# Fitting a nanobody to the strands of a DUF4926 protein

The site on this bacterial DUF4926 domain-containing protein posed a mixed chemical problem. Its strands put small hydrophobic side chains next to glutamates and exposed backbone, so a binder had to cover greasy surface while replacing the water around polar groups.

Target: MIREHDRVVLVIDASSEGLVAGDVGTVVHIYRDGEAYEVEFTTLEGKTAAVITVEAAQVRPVGRREITHAGELASR

Starting nanobody: QLQLQESGPGLVKPSETLSLTCTVSGGSFSNSNAAWSWIRQPPGKGLEWIGHIDHSGSTNYNPSLENRVTISVDTSKNQFSLKLSSVTAADTAVYYCARGPAGHPDPEDFAYRGQGTLVTVSS

Folding the sequences together gives this model.
């Protein structure tokens, strides 16, 4: 189960924040026993790029064999 | 960091309109899953959800209050507002603005909530 501080992967784009499917964030709050989350996305430098509300179906846990790739945020 | 701050008059006369503004910093109204809520807590009572507005401007209000409530957004100022008309002493409460998911209004479960502002309805 997804818990607070877990890493999760967007399964759809969040274009309004310049995020795409595959972007990895950290769960910072859990609503209603996992029906929705607040997820923080940070740049690799360590700055918060966005904190977005997602429905549970819009994220998945990171996979055991998944590693990061450097992606650039879309321009505003 | 996402922060919410309530502002508005702390004293409102009976029968007038209570008007509050929530200023949002570190976030935007464009997230399609987020809803921007007003909640309140009358003295000695539990939290009551008043209503919310989503990214599309769609509103949903507590049925017990819906005839008197208007929630609106001003994206140019990064603010959303509450108007509650025809107030009585029963509307005295601490009012909070908050952000959470659109589908499940639980007034006790918001990750982002302002510090609250007391509004007293009195002559």
């Amino acid at each position: 189960m997804i818990r607070e501080h877990d890493r999760v992967v967007l399964v759809i784009d969040a274009s309004s924040e310049g995020l795409v499917a595959g972007d990895v964030g950290t769960v910072v709050h859990i609503y209603r026993d996992g029906e929705a989350y607040e997820v923080e996305f940070t740049t690799l430098e360590g700055k918060t790029a966005a904190v977005i509300t997602v429905e549970a179906a819009q994220v998945r846990p990171v996979g055991r064999r998944e590693i990061t790739h450097a992606g650039e945020l879309a321009s505003r | 960091q996402l922060q919410l701050q309530e502002s508005g008059p702390g004293l409102v006369k009976p029968s007038e309109t209570l008007s509050l503004t929530c200023t949002v910093s570190g976030g935007s109204f464009s997230n399609s899953n987020a809803a921007w809520s007003w909640i309140r807590q009358p003295p000695g009572k539990g939290l009551e959800w008043i209503g919310h507005i989503d990214h599309s401007g769609s509103t949903n209000y507590n049925p017990s209050l819906e005839n008197r409530v208007t929630i609106s957004v001003d994206t140019s100022k990064n603010q959303f507002s509450l108007k509650l008309s025809s107030v009585t002493a029963a509307d005295t409460a601490v009012y909070y603005c908050a952000r959470g998911p659109a589908g499940h209004p639980d007034p006790e479960d918001f990750a982002y909530r302002g510090q609250g502002t007391l509004v007293t309805v009195s002559s």

Nothing was tested at the bench: all structures and binding effects were predicted by a model. A script chose the mutations, always applying them to the current lead. Numbering is sequential along each chain, without an antibody scheme, and residues are the binder's unless marked as the target's.

## 1. G100L/P105R/D109Y

In CDR3, G100 grazed target Y31, E38 and T53, P105 grazed target R32, and D109 hydrogen-bonded to target H29. Predicted binding went sharply downward. No reliable pose emerged, so the contacts offered no explanation, though larger side chains may have crowded the loop.

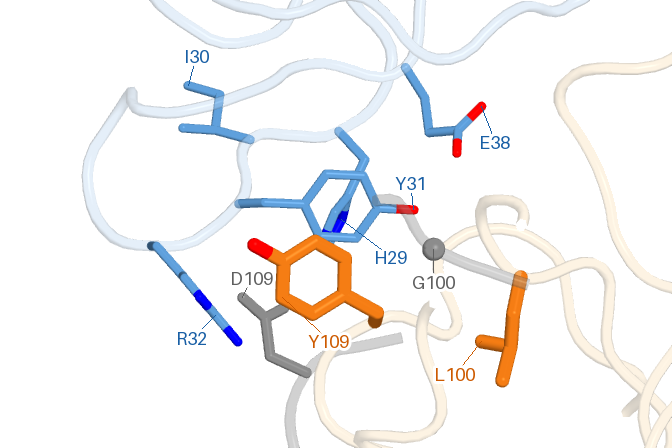
D109Y and G100L, with old side chains gray, new ones orange, and target H29, Y31, R32 and E38 blue. Throughout, dashed lines are the polar contacts of just the one model drawn; the discussion ignores those that don't recur across predictions.

## 2. D109I/Y112D

D109 bonded to target H29, while Y112, also in CDR3, lay against target E38 and V51. This variant was one to drop, predicted to bind far worse. It could not be placed reliably. Isoleucine's side chain cannot hydrogen-bond, and the new aspartate may have repelled target E38.

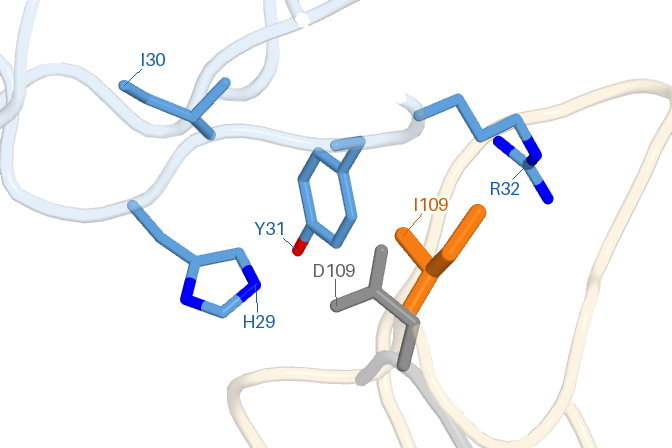
D109I laid onto the earlier pose, near target H29, Y31 and R32.

## 3. S30R/R99K

S30 in CDR1 brushed target S16 and E17. R99 in CDR3 formed a salt bridge with target E38 and bonded to the target V51 backbone. The modelled complex seemed about as tightly bound, so the current lead stayed. K99 kept both interactions, suggesting that either long cation could serve. R30 reached the target S16 backbone but sat near the like charge of target R76.

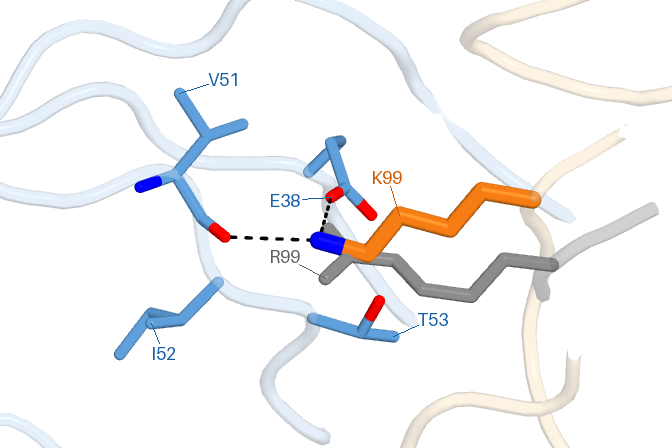
R99K beside target E38, V51 and T53.

## 4. G100Q/D109H

G100 lightly touched target Y31, E38 and T53, and D109 bonded to target H29. With these mutations introduced, binding was expected to weaken greatly. No dependable pose resulted. Glycine permits backbone shapes that other residues resist, which may have mattered here.

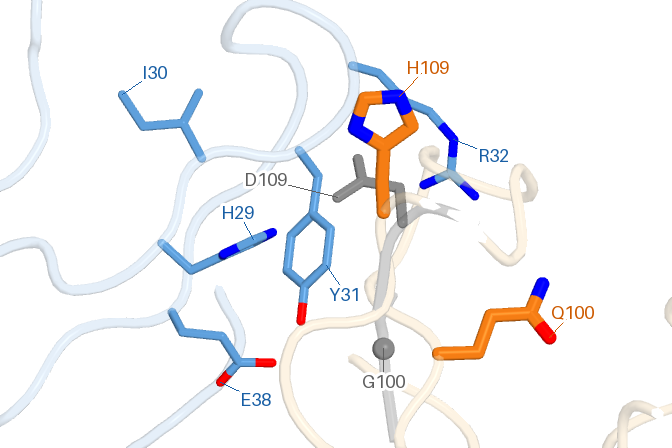
D109H and G100Q laid onto the earlier pose, near target H29, Y31 and E38.

## 5. P101Y/P105N

P101 in CDR3 rested on target Y31 and A36, while P105 skimmed target R32. Predicted binding moved upward, making this the current lead. Y101 kept proline's partners and spread onto target E35, T53 and E55, hydrogen-bonding to the last. N105 made no steady contact. The broader aromatic footprint was the likely benefit, although removing prolines could also have relaxed the loop.

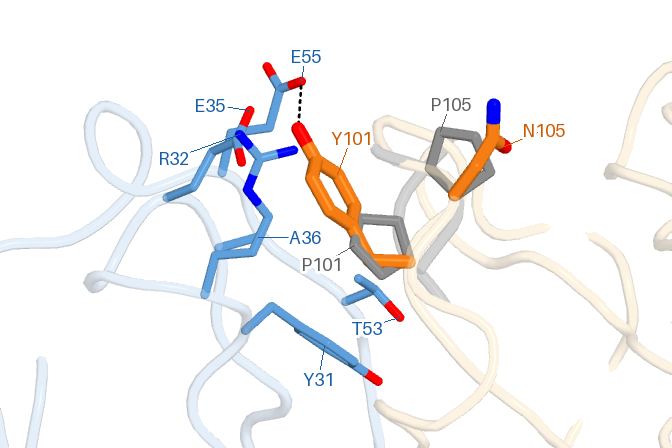
P101Y and P105N with target Y31, E35, A36, T53 and E55.

## 6. Y101V/D109N

Y101 spanned the patch between target Y31 and E55. D109 now engaged target H29, Y31 and the R32 backbone. The variant was dropped, with worse predicted binding. V101 did not reach target E35 or E55, and N109 kept only the bond to target H29. Either loss could have contributed.

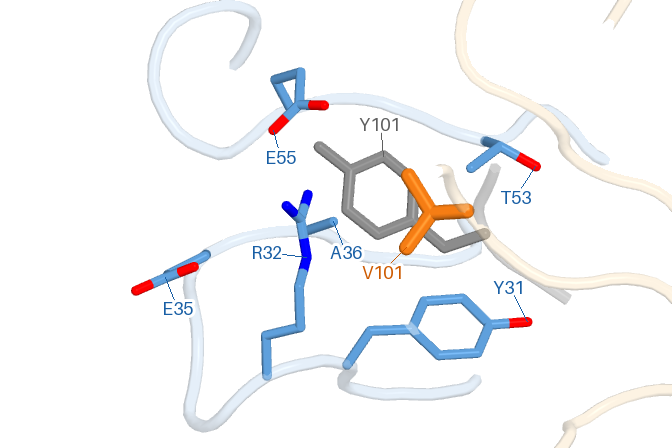
Y101V among target Y31, E35, A36, T53 and E55.

## 7. G100W/D109I

G100 skimmed target Y31 and T53, and D109 contacted target H29, Y31 and R32. The modelled complex seemed far more loosely bound and had no trustworthy pose. Plausibly tryptophan did not fit, isoleucine left polar partners unsatisfied, or both.

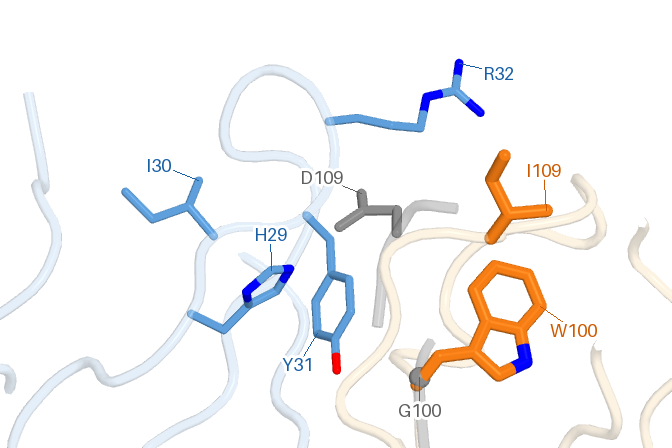
D109I and G100W laid onto the earlier pose, near target H29, Y31 and R32.

## 8. S28F/H104S

S28 in CDR1 had no steady partner, and H104 in CDR3 leaned on target Y31 and R32. With this pair introduced, binding was predicted to improve, and both were carried forward. F28 made no steady contact either, and S104 kept only target R32. However, F29 gained packing against target T48 and A49, and L2 against target V51, while Y101 let go of target E55. The benefit may have come indirectly, through loop positioning.

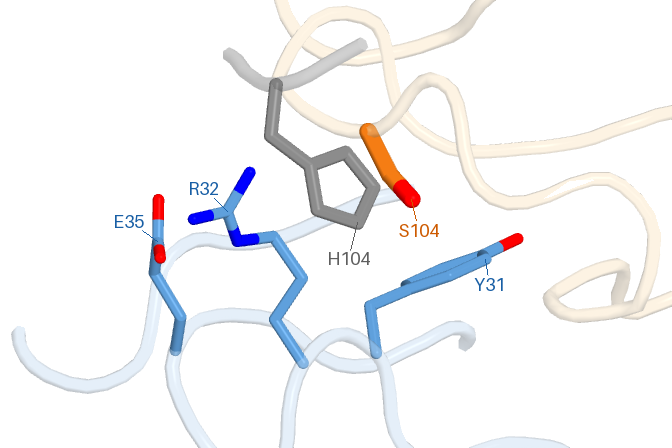
H104S near target Y31, R32 and E35.

## 9. F110I/Y112N

F110 in CDR3 bonded through its backbone to target H29, while Y112 only brushed target V28, E38 and V51. The computed direction for binding was steeply downward. I110 kept the backbone bond and N112 had no steady contact. Such small changes hardly explained the loss; perhaps the aromatic rings had supported the loop's shape.

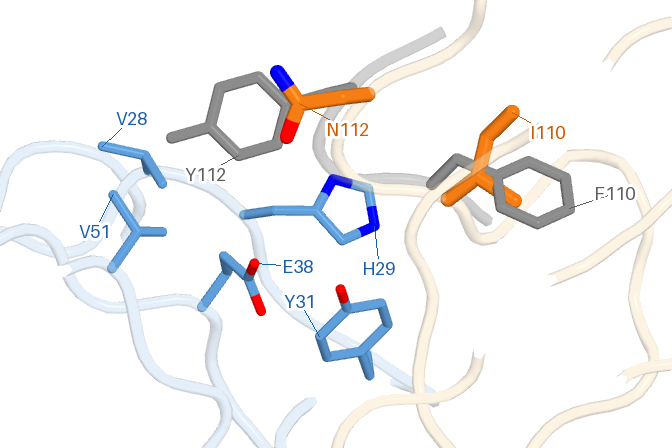
F110I and Y112N with target V28, H29, E38 and V51.

## 10. N33S/N105P

N33 in CDR1 hydrogen-bonded to target Q58 and the target T53 backbone, while N105 had no steady partner. This one was a drop, expected to bind worse. S33 traded both bonds for one to target E55, probably because serine is shorter. The restored proline may also have cost something. Y101 regained its bond to target E55, which did not rescue the design.

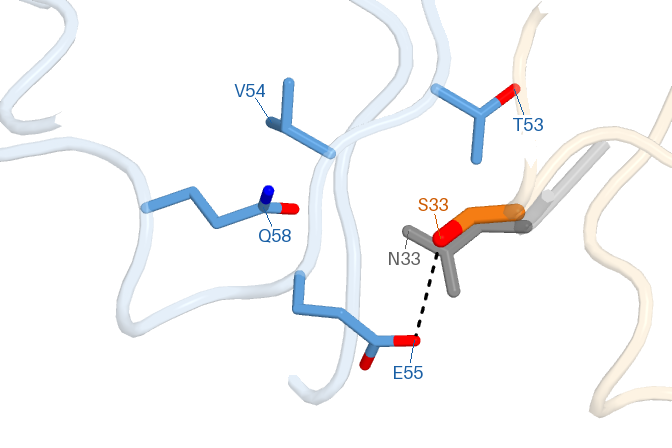
N33S beside target T53, E55 and Q58.

## 11. N33S/D109S/A111T

N33 bonded to target T53 and Q58, D109 bonded to target H29 and R32, and A111 in CDR3 sat against target H29 and E38. The predicted complex looked much looser. Neither serine retained those bonds, and F29 and L2 lost packing. A new bond from T111 to target E38 apparently could not compensate.

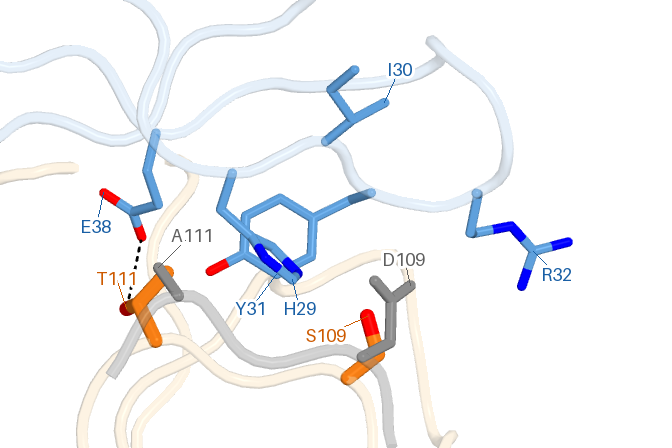
A111T and D109S with target H29, Y31, R32 and E38.

## 12. R99M/Y101F

R99 paired with target E38 and bonded to target V51 and T53, while Y101 bonded to target E35. With these mutations, binding was predicted to weaken severely. M99 and F101 still packed against the target but made none of those polar interactions, and F29 lost packing too. Similar shape without the charge and hydroxyl seemed insufficient beside the glutamates.

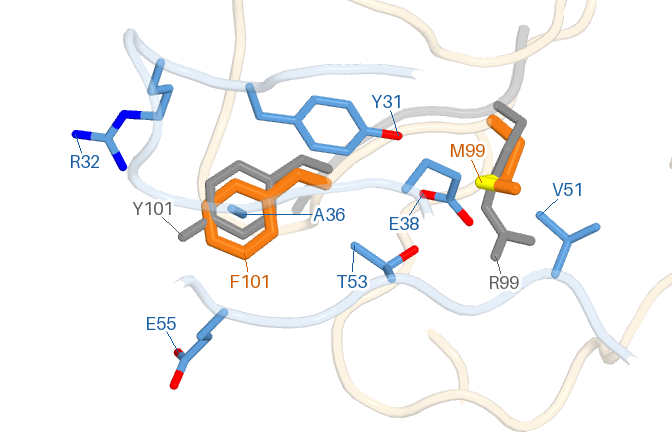
Y101F and R99M with target Y31, A36, E38, V51 and T53.

## 13. F29T/D109N

F29 in CDR1 covered target T48, A49, A50 and V51, and D109 engaged target H29, Y31 and R32. Predicted binding headed far downward. T29 left the patch and bonded to target E17, while N109 lost the target R32 backbone. D109N had accompanied a milder loss in design 6, which cast suspicion on the missing ring without isolating it.

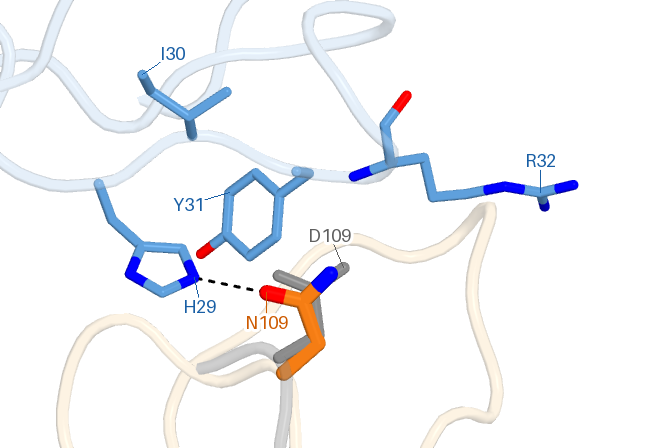
D109N near target H29, Y31 and R32.

## 14. S30N/N31S/G103K

In CDR1, S30 grazed target E17 and N31 bonded to the target T53 backbone. In CDR3, the G103 backbone bonded to target R32. The variant was a keeper, predicted to bind better, and became the current lead.

K103 kept its backbone bond and added a salt bridge to target E55, which Y101 also re-engaged. S31 preserved the bond to target T53 and packed against target I52, while N30 had no steady contact. Charge pairing was a plausible contributor, though no mutation was tested alone.

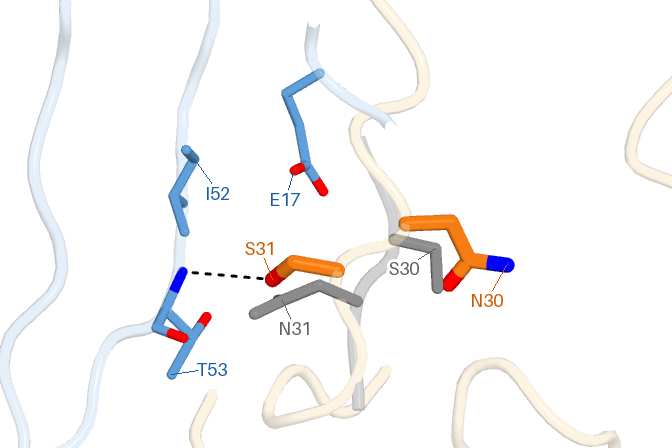
N31S and S30N near target E17, I52 and T53.

## 15. R99H/G100I/D109W

R99 paired with target E38, G100 brushed target Y31 and T53, and D109 bonded to target H29 and R32. The computed complex seemed far less tightly bound, with no convincing pose. A shorter, mostly neutral histidine and two bulky additions probably compromised both charge pairing and fit.

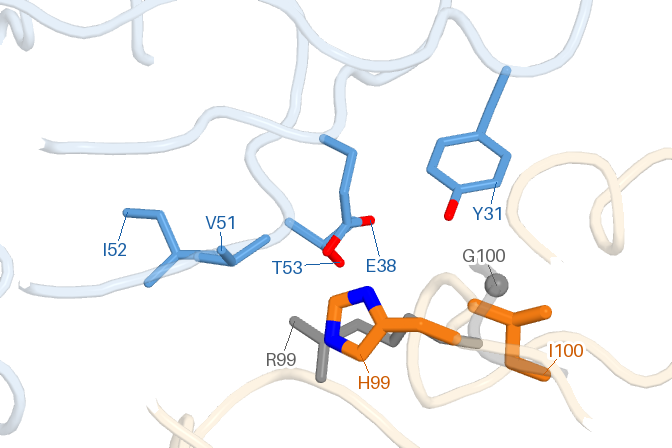
R99H and G100I with target Y31, E38, V51 and T53.

## 16. F28S/A34P

In CDR1, F28 had no steady contact and A34 just reached target T53. Introducing this pair was expected to weaken binding greatly. S28 bonded to target E17, but F29 came off target T48, A49 and A50. Either the constrained proline or the loss of the neighbouring ring may have reshaped CDR1.

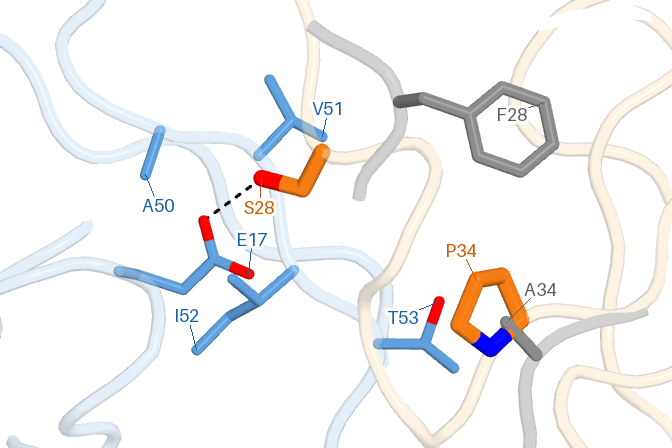
F28S and A34P near target E17, A50 and T53, with the old binder laid onto the new pose.

## 17. F29I/S104E

F29 lay across target T48 through V51, and S104 touched target R32. Modelled binding went strongly downward. E104 added a bond to the target R32 backbone, but I29 had no steady contact and S31 lost target I52 and T53. Hydrophobicity alone apparently could not replace the ring's reach and flat face.

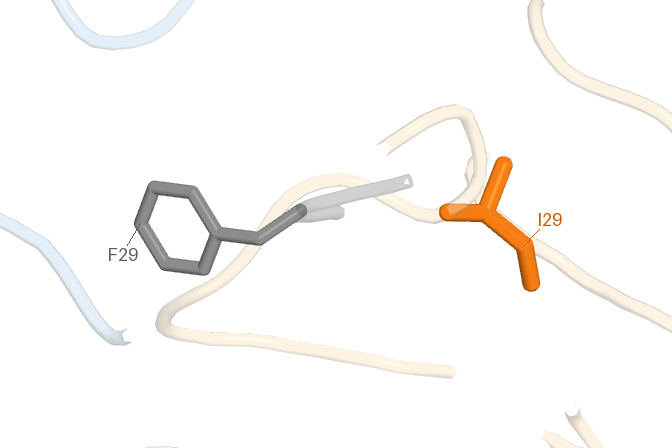
F29I, with the old binder laid onto the new pose and no target residue close enough to draw.

## 18. F29V/R99N

F29 covered target T48 through V51, and R99 linked target E38 and the target V51 backbone. The variant was dropped, predicted to bind worse. V29 lost the patch, S31 again disengaged, and N99 offered target E38 a hydrogen bond in place of a salt bridge. New contacts from Q1 and L2 may have softened the loss.

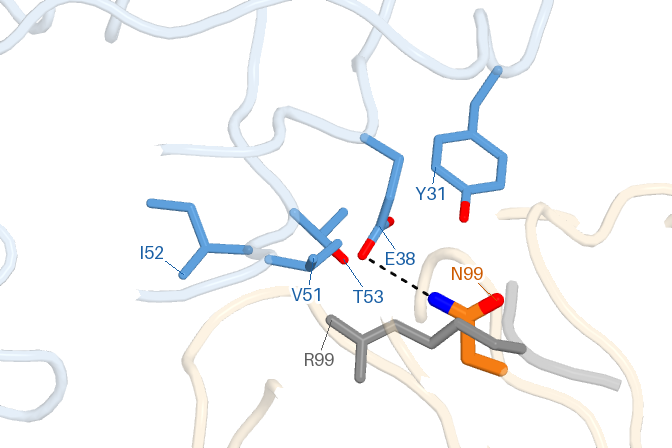
R99N beside target Y31, E38, V51 and T53.

## What this target wanted

The best was design 14, predicted to bind far better than the start. It carried S28F/S30N/N31S/P101Y/G103K/H104S/P105N.

Final nanobody: QLQLQESGPGLVKPSETLSLTCTVSGGFFNSSNAAWSWIRQPPGKGLEWIGHIDHSGSTNYNPSLENRVTISVDTSKNQFSLKLSSVTAADTAVYYCARGYAKSNDPEDFAYRGQGTLVTVSS

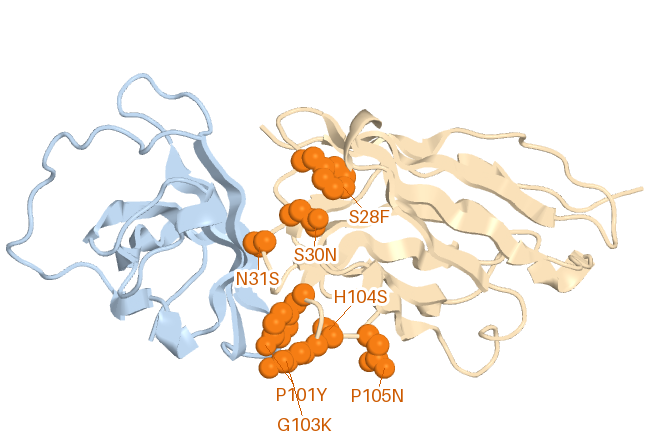
The final complex, with the target pale blue, the binder pale orange and side chains changed from the start as orange spheres.

The predictions favored a CDR3 that answered the target's glutamates: a long cation at 99 for target E38, lysine at 103 for target E55, and tyrosine at 101 to pack broadly while bonding to target E35 and E55. Aspartate at 109 suited target H29 and the target R32 backbone.

In CDR1, they favored phenylalanine at 29 over target T48 through V51, with S31 and N33 bonding to the target T53 backbone. Phenylalanine at 28 possibly helped position that loop.

Designs fared worse in the predictions when they enlarged G100, replaced D109, removed the charge at 99, shortened N33, put proline at 34, or stripped the rings from 29, 101, 110 or 112. Because every design combined mutations, these warnings remained inferences, strongest where the pattern recurred.